Biochemist: The target is a DUF7666 domain-containing protein from Lachnospiraceae: MKAIKAFNSDLCATLGKGVMQYEPGKTYKESEAKCARNGFHCAENPLCALGYYSGLDSRFFIVEAGGEVNQDGNGTRISCTEITLLKEITRIQLAALACEYIRKHPDREEKGTHLNRDVGSVNLKGDFIIVRGKEPRGRGVKGSYIFLIEEKRDSLEIESIQALYVDGTKIKADKYYRLRGGAICKEKN

The starting minibinder is: MKKKLSKSVLRKVKAIAKDLDDDSPEPLFLILKNGSSVLLFVKAHKDDDGIELEVDYFSSSDFDDA

Modelled complex:
């Protein structure tokens, strides 16, 4: 099955009590050996990958999870005995996949520092926030990204999605922007 | 730029080109009629001869086809 796996900047991740070095395009196998503790870990929901590695120097791959595969009902955690690193993606490409996942599964419960309901902010250059709601509002520092996900009035279904880059001029730093009716509005302050 | 972009997507990219800062990326998140989504990064390179656009493309299908 296709999933997302997070790594440190050296393309290493923990495996049991150790640290494993990975290489793009390679396949790795793990027995259900006692030291490995549930095999390789990844996530179907892209935002859940940030639970493993989340620093700005973190690296992300689209992976194929195989062998013996176990997952929770919300796609938050996958454990597998075979994993292949298919394609590296950026942090912002991960954010875009997360928006698509929400659009396809709008009723799945999500938790994390990168998804907020109704109002949210991002305080780190090169980072992102996703804000979802009926009239979602977001703000960020210069050099950050804001994803606004508008829900339909009477359901969790998604009406529209807009991405903003805080350049400091067109999208001003530390000012709230709102998505309503598919359009972005700067809030008065 | 690859010839994978539809005419409607290209029209949206051209519409924002006049307002782009030099070398500042502009993200566009688009939901397509076929039910997929795309993230574009659009940069403008402005010089005496005009505006050249650089478009970096990432689709939800890249996850499925990886």
């Amino acid at each position: 099955m296709k999933a997302i796996k997070a790594f440190n900047s050296d393309l290493c991740a923990t495996l049991g009590k150790g640290v494993m070095q990975y290489e793009p395009g390679k396949t790795y196998k793990e027995s259900e050996a006692k030291c490995a503790r549930n095999g390789f870990h990844c996530a179907e929901n892209p935002l859940c990958a940030l639970g493993y590695y989340s620093g700005l120097d973190s690296r992300f791959f689209i992976v194929e999870a195989g062998g013996e595969v176990n997952q929770d009902g919300n796609g938050t955690r996958i454990s597998c005995t075979e994993i292949t690193l298919l394609k590296e993606i950026t942090r912002i490409q991960l954010a875009a996949l997360a928006c698509e996942y929400i659009r396809k599964h709008p009723d799945r419960e999500e938790k994390g520092t990168h998804l907020n309901r109704d109002v949210g902010s991002v305080n780190l250059k090169g980072d992102f926030i996703i804000v979802r709601g009926k009239e979602p509002r977001g703000r960020g520092v210069k050099g950050s990204y804001i994803f606004l996900i508008e829900e339909k009035r009477d359901s969790l279904e998604i009406e529209s999605i807009q991405a903003l880059y805080v350049d400091g001029t067109k999208i001003k730093a530390d000012k709230y922007y709102r998505l309503r009716g598919g359009a972005i509005c700067k809030e008065k302050n | 730029m690859k010839k994978k972009l539809s005419k409607s997507v290209l029209r949206k990219v051209k519409a924002i080109a006049k307002d782009l800062d030099d070398d500042s990326p502009e993200p566009l998140f688009l939901i397509l009629k076929n039910g997929s989504s795309v993230l574009l990064f659009v940069k403008a390179h402005k010089d005496d001869d005009g505006i050249e656009l650089e478009v970096d493309y990432f689709s939800s299908s890249d996850f499925d086809d990886a």

Structural biologist: All the structures and binding effects we discuss are computed, not measured.

Biochemist: Is predicted binding preserved, improved or reduced following D23G/E26Q/D65N in the binder?

Structural biologist: Improved, so this variant becomes the reference. Q26 trades a salt bridge with target K170 for a hydrogen bond to D167. In the binder's tail, N65 lies against target M1 and K2 and hydrogen-bonds to the K2 backbone, which D65 only grazed, although D64 and A66 lose their bonds there. Position 23 has no persistent contact either way. The gain can't be assigned to any one mutation.

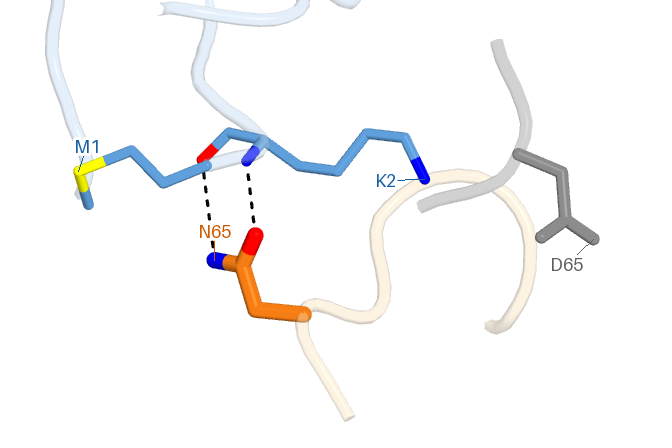
D65N beside target M1 and K2, with the old binder overlaid on the new pose, the old side chain gray, the new one orange and target residues blue. These views use one predicted model apiece and draw its polar contacts as dashes; the discussion ignores those that don't recur across predictions.

Biochemist: Describe the change in predicted affinity from F29L.

Structural biologist: It falls sharply. F29, on the binder's first strand, rests against target A96, C99 and I161. With leucine, no reliable binding pose emerges. Leucine is still hydrophobic, so I infer that this patch needs the ring's size or flat shape.

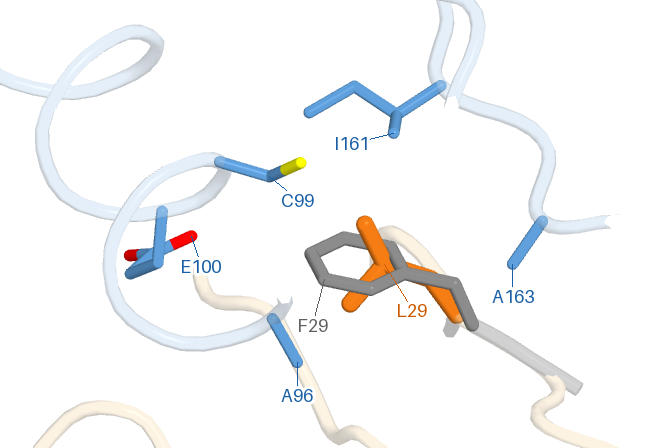
F29L among target A96, C99, E100, I161 and A163.

Biochemist: Say what L20Q/L39Q/F58S does to the modelled interaction.

Structural biologist: It loosens it greatly. L39, on the second strand, covers target I92, Q93 and A96, whereas Q39 keeps only A96. F58, on the third, spans target K87, I89, Q93 and L97, whereas serine just brushes L97. Position 20 loses a marginal contact with target K170. New hydrogen bonds to target Y145 and Y165 apparently can't make up for the lost hydrophobic packing.

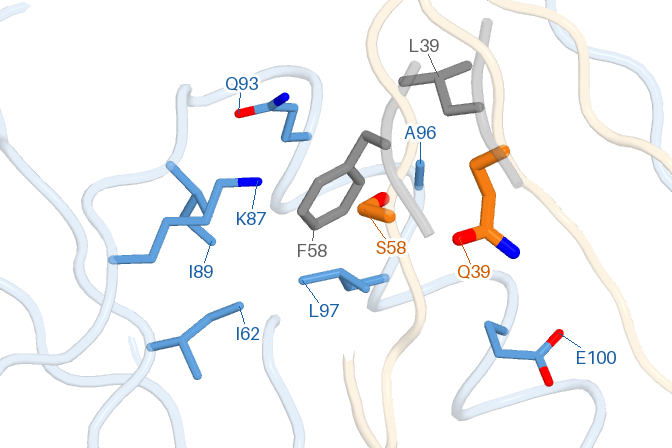
L39Q and F58S with target I62, K87, I89, Q93, A96, L97 and E100.

Biochemist: Does I16F/D62E cost us any predicted binding?

Structural biologist: No, it gains, and this is the new reference. Binder loop residue E62 keeps the aspartate's salt bridge to target K87 and, being a methylene longer, also packs against that lysine. Binder D64 picks up a salt bridge to target K104. Position 16, in the helix, makes no lasting target contact before or after, though I can't exclude an indirect contribution.

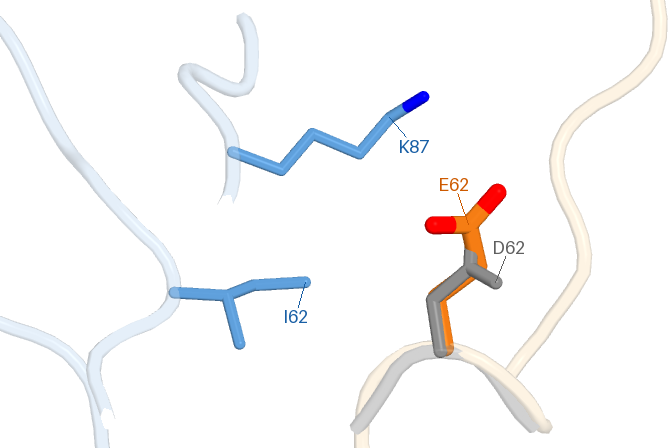
D62E near target I62 and K87.

Biochemist: What's your best estimate: does D19E/F63S strengthen, weaken or preserve binding?

Structural biologist: Weakens, by this estimate. F63 reaches from the binder's tail to target K2, A3, I4, P46, I62 and L97, while serine retains only a glancing contact with K2. E19 gains a backbone hydrogen bond to target K170, but uncovering that largely nonpolar patch probably outweighs it.

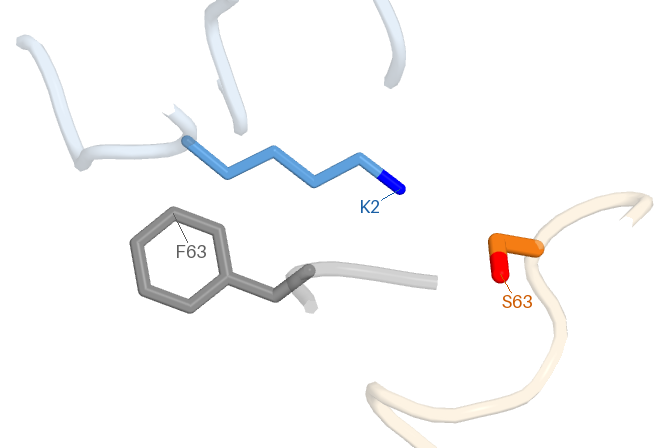
F63S near target K2, with the old binder overlaid on the new pose.

Biochemist: With I31V, is binding expected to be preserved, improved or reduced?

Structural biologist: Preserved, and the reference stays. Both side chains lie against target R103 from the first strand, so isoleucine's extra carbon seems dispensable.

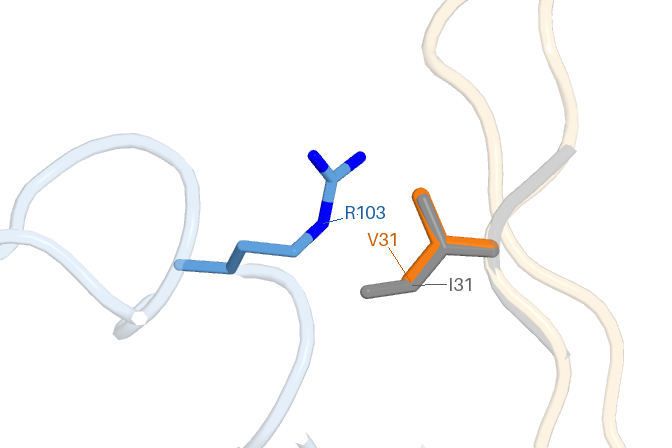
I31V against target R103.

Biochemist: How does predicted affinity change with D64E?

Structural biologist: It holds about steady, so we keep D64. The longer tail residue loses the salt bridge to target K104 and sits near the like-charged E100, while binder G35 gains a backbone hydrogen bond to K104. These effects may offset each other, or the salt bridge may matter little.

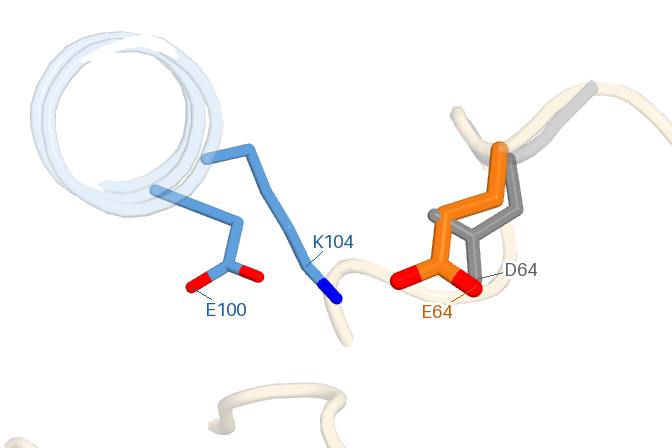
D64E with target E100 and K104.

Biochemist: What does F41L/F63L do to the modelled interaction?

Structural biologist: It tightens it, and both mutations enter the reference. L63 still meets target K2, A3, I4, I62 and L97, giving up only P46, so that patch evidently doesn't require a ring. On the second strand, L41 loses phenylalanine's contact with target Y145. Binder G35 gains a backbone hydrogen bond to target K104 as D64 loses its salt bridge. These contacts don't readily explain the improvement.

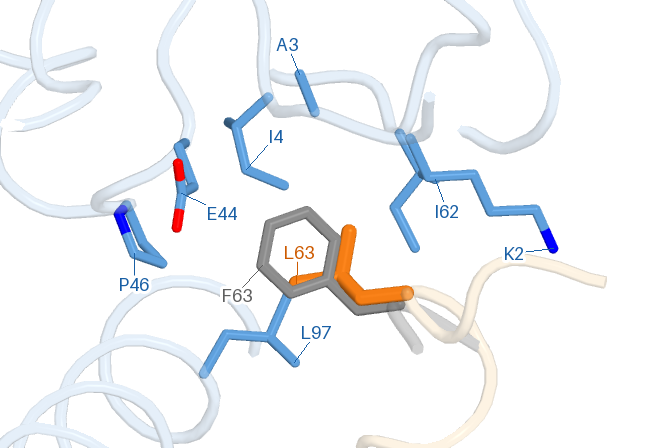
F63L among target K2, A3, I4, E44, P46, I62 and L97.

Biochemist: Does I31V/F58Q cost us anything in predicted binding?

Structural biologist: Yes, a great deal. V31 still touches target R103 and was neutral alone earlier, which points to F58Q. Glutamine hydrogen-bonds to target K87 and keeps Q93 and L97, but loses the ring's contacts with I62 and I89. Binder L63 also slips off target K2 and A3. A polar amide seems a poor substitute for a ring against those isoleucines.

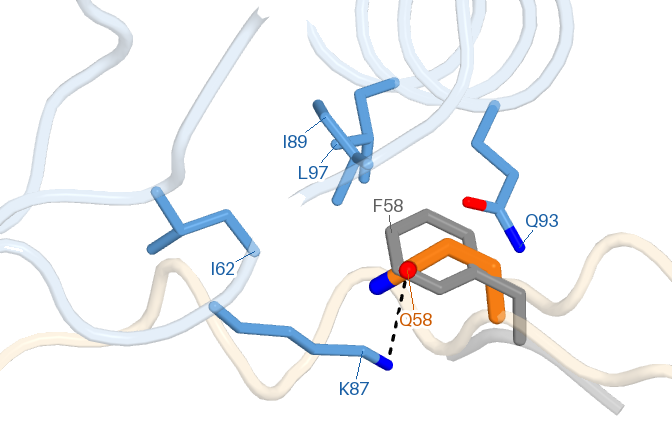
F58Q with target I62, K87, I89, Q93 and L97.

Biochemist: Would you estimate that P25M strengthens, weakens or preserves binding?

Structural biologist: Strengthens, by this estimate, and it becomes the reference. Proline, on the first strand, hardly reaches target Y165, while methionine settles against both Y145 and Y165. A flexible, sulfur-containing side chain suits aromatic rings, which plausibly explains the gain. Nearby, binder Q26 exchanges its hydrogen bond to target D167 for one to the Y165 backbone, and both Q26 and L20 now lean on target K170.

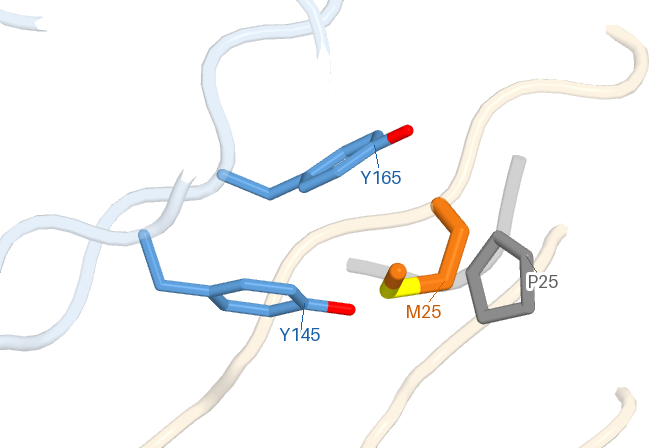
P25M beside target Y145 and Y165.

Biochemist: Is predicted binding preserved, improved or reduced following F29Q/E62L?

Structural biologist: Greatly reduced, with no trustworthy pose. Glutamine replaces the ring that covered target A96, C99 and I161, and leucine can't form E62's salt bridge to target K87. Given F29L, position 29 could account for this, but the effect of E62L alone is unknown.

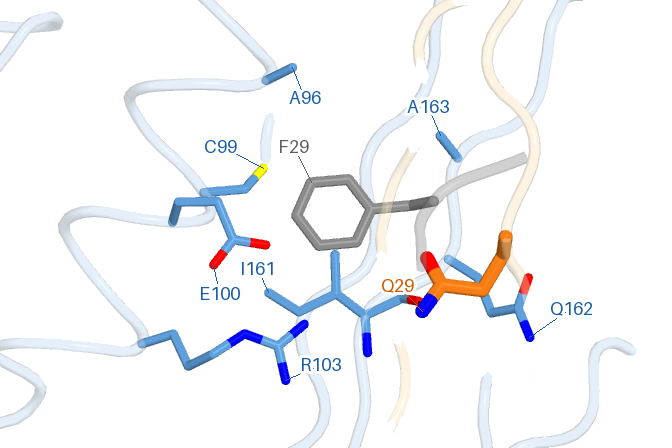
F29Q amid target A96, C99, E100, R103, I161, Q162 and A163.

Biochemist: Describe what happens to predicted affinity with P27Y/L39V.

Structural biologist: It drops steeply, and the binder can't be placed with confidence. In the reference, first-strand P27 nestles against target Y145, A163, L164 and Y165, and L39 against I92 and A96. Tyrosine may be too bulky for the first site and valine too short for the second, but this variant can't separate them.

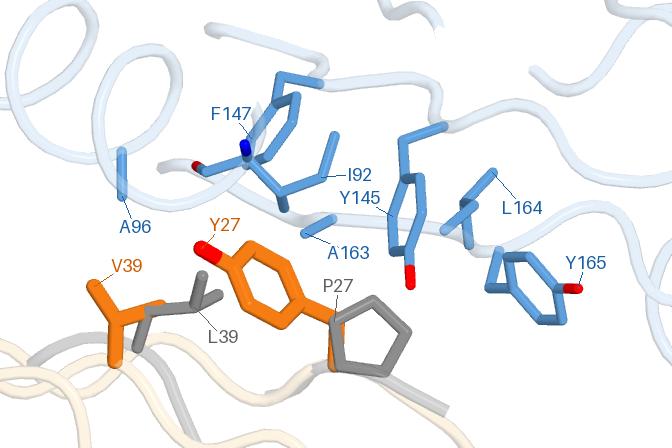
P27Y and L39V overlaid on the earlier design's pose, with target I92, A96, Y145, F147, A163, L164 and Y165.

Biochemist: Say what I31Y/L63Y does to the modelled interaction.

Structural biologist: It loosens it. Y31 keeps target R103 and adds I161. Y63 keeps leucine's partners and adds a hydrogen bond to the backbone of target E44. The contacts don't explain the loss; crowding or the cost of burying a hydroxyl is only a guess.

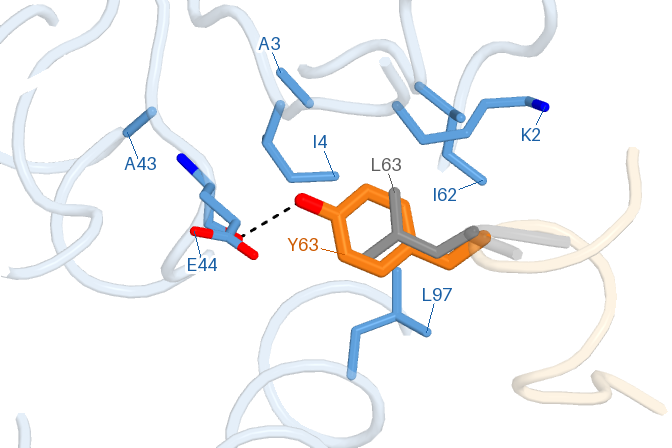
L63Y among target K2, A3, I4, A43, E44, I62 and L97.

Biochemist: Is there a predicted cost in binding from M25Y/L39Q?

Structural biologist: Yes, a large one, and no dependable pose remains. A rigid ring replaces the methionine that fitted against target Y145 and Y165, and a polar amide replaces the leucine against I92 and A96. L39Q was also in an earlier variant that fared badly, so I suspect it, without clearing M25Y.

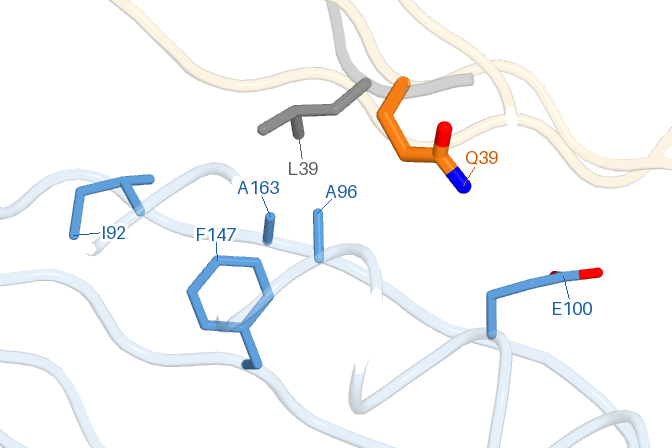
L39Q near target I92, A96, E100, F147 and A163.

Biochemist: By your best estimate, does P27G/F29Y/D64S strengthen, weaken or preserve binding?

Structural biologist: It weakens it severely, by this estimate. Lacking proline's ring, G27 loses target Y145 and L164 and only skims A163 and Y165. Y29 retains target A96, C99 and I161, though its hydroxyl may be unwelcome there. S64 loses the backbone hydrogen bond that D64 makes to target K2, and binder L39 leaves target I92. Lost packing at 27 is a plausible cause, but isn't isolated.

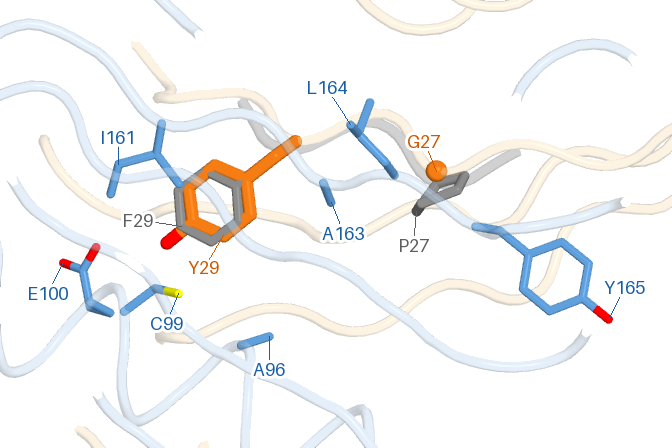
F29Y and P27G with target A96, C99, E100, I161, A163, L164 and Y165.

Biochemist: Which design comes out best overall?

Structural biologist: The reference established by P25M, which carries I16F/D23G/P25M/E26Q/F41L/D62E/F63L/D65N. It has a confidently modelled interface and is predicted to bind far better than the start.

Its sequence is: MKKKLSKSVLRKVKAFAKDLDDGSMQPLFLILKNGSSVLLLVKAHKDDDGIELEVDYFSSSELDNA

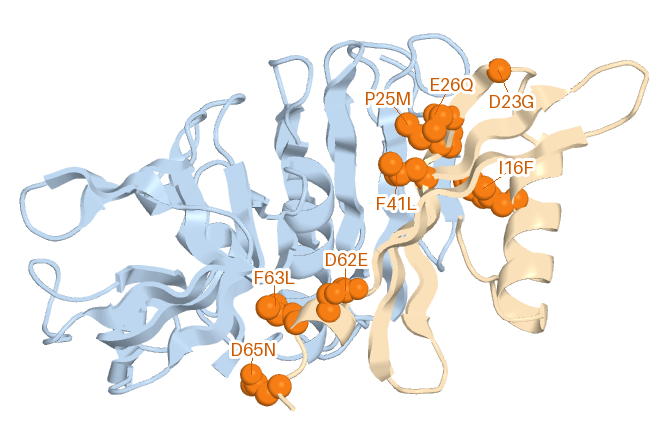
The whole final complex, with the target pale blue, the binder pale orange and side chains that differ from the start as orange spheres.

Biochemist: So what does this target want from a binder?

Structural biologist: The predictions favor well-fitted hydrophobic side chains along the binder's strands. The clearest cases are phenylalanine at 29, against target A96, C99 and I161, and methionine at 25, against Y145 and Y165. Combined mutations also support compact proline at 27 against target Y145 and A163 through Y165, leucine at 39 against I92 and A96, and phenylalanine at 58 against I89, Q93 and L97. In the tail, leucine or phenylalanine at 63 suits the patch around target I4, I62 and L97.

Around that core, the favored design has glutamate at 62 pairing with target K87, and amides at 26 and 65 hydrogen-bonding to the target's backbone. There is some latitude: 31 takes isoleucine or valine, and 64 either acidic residue.

The predictions argue against shrinking the core side chains or making them polar, even in exchange for a hydrogen bond. Nor is added bulk a safe bet: every variant introducing tyrosine fares worse, though always alongside other mutations.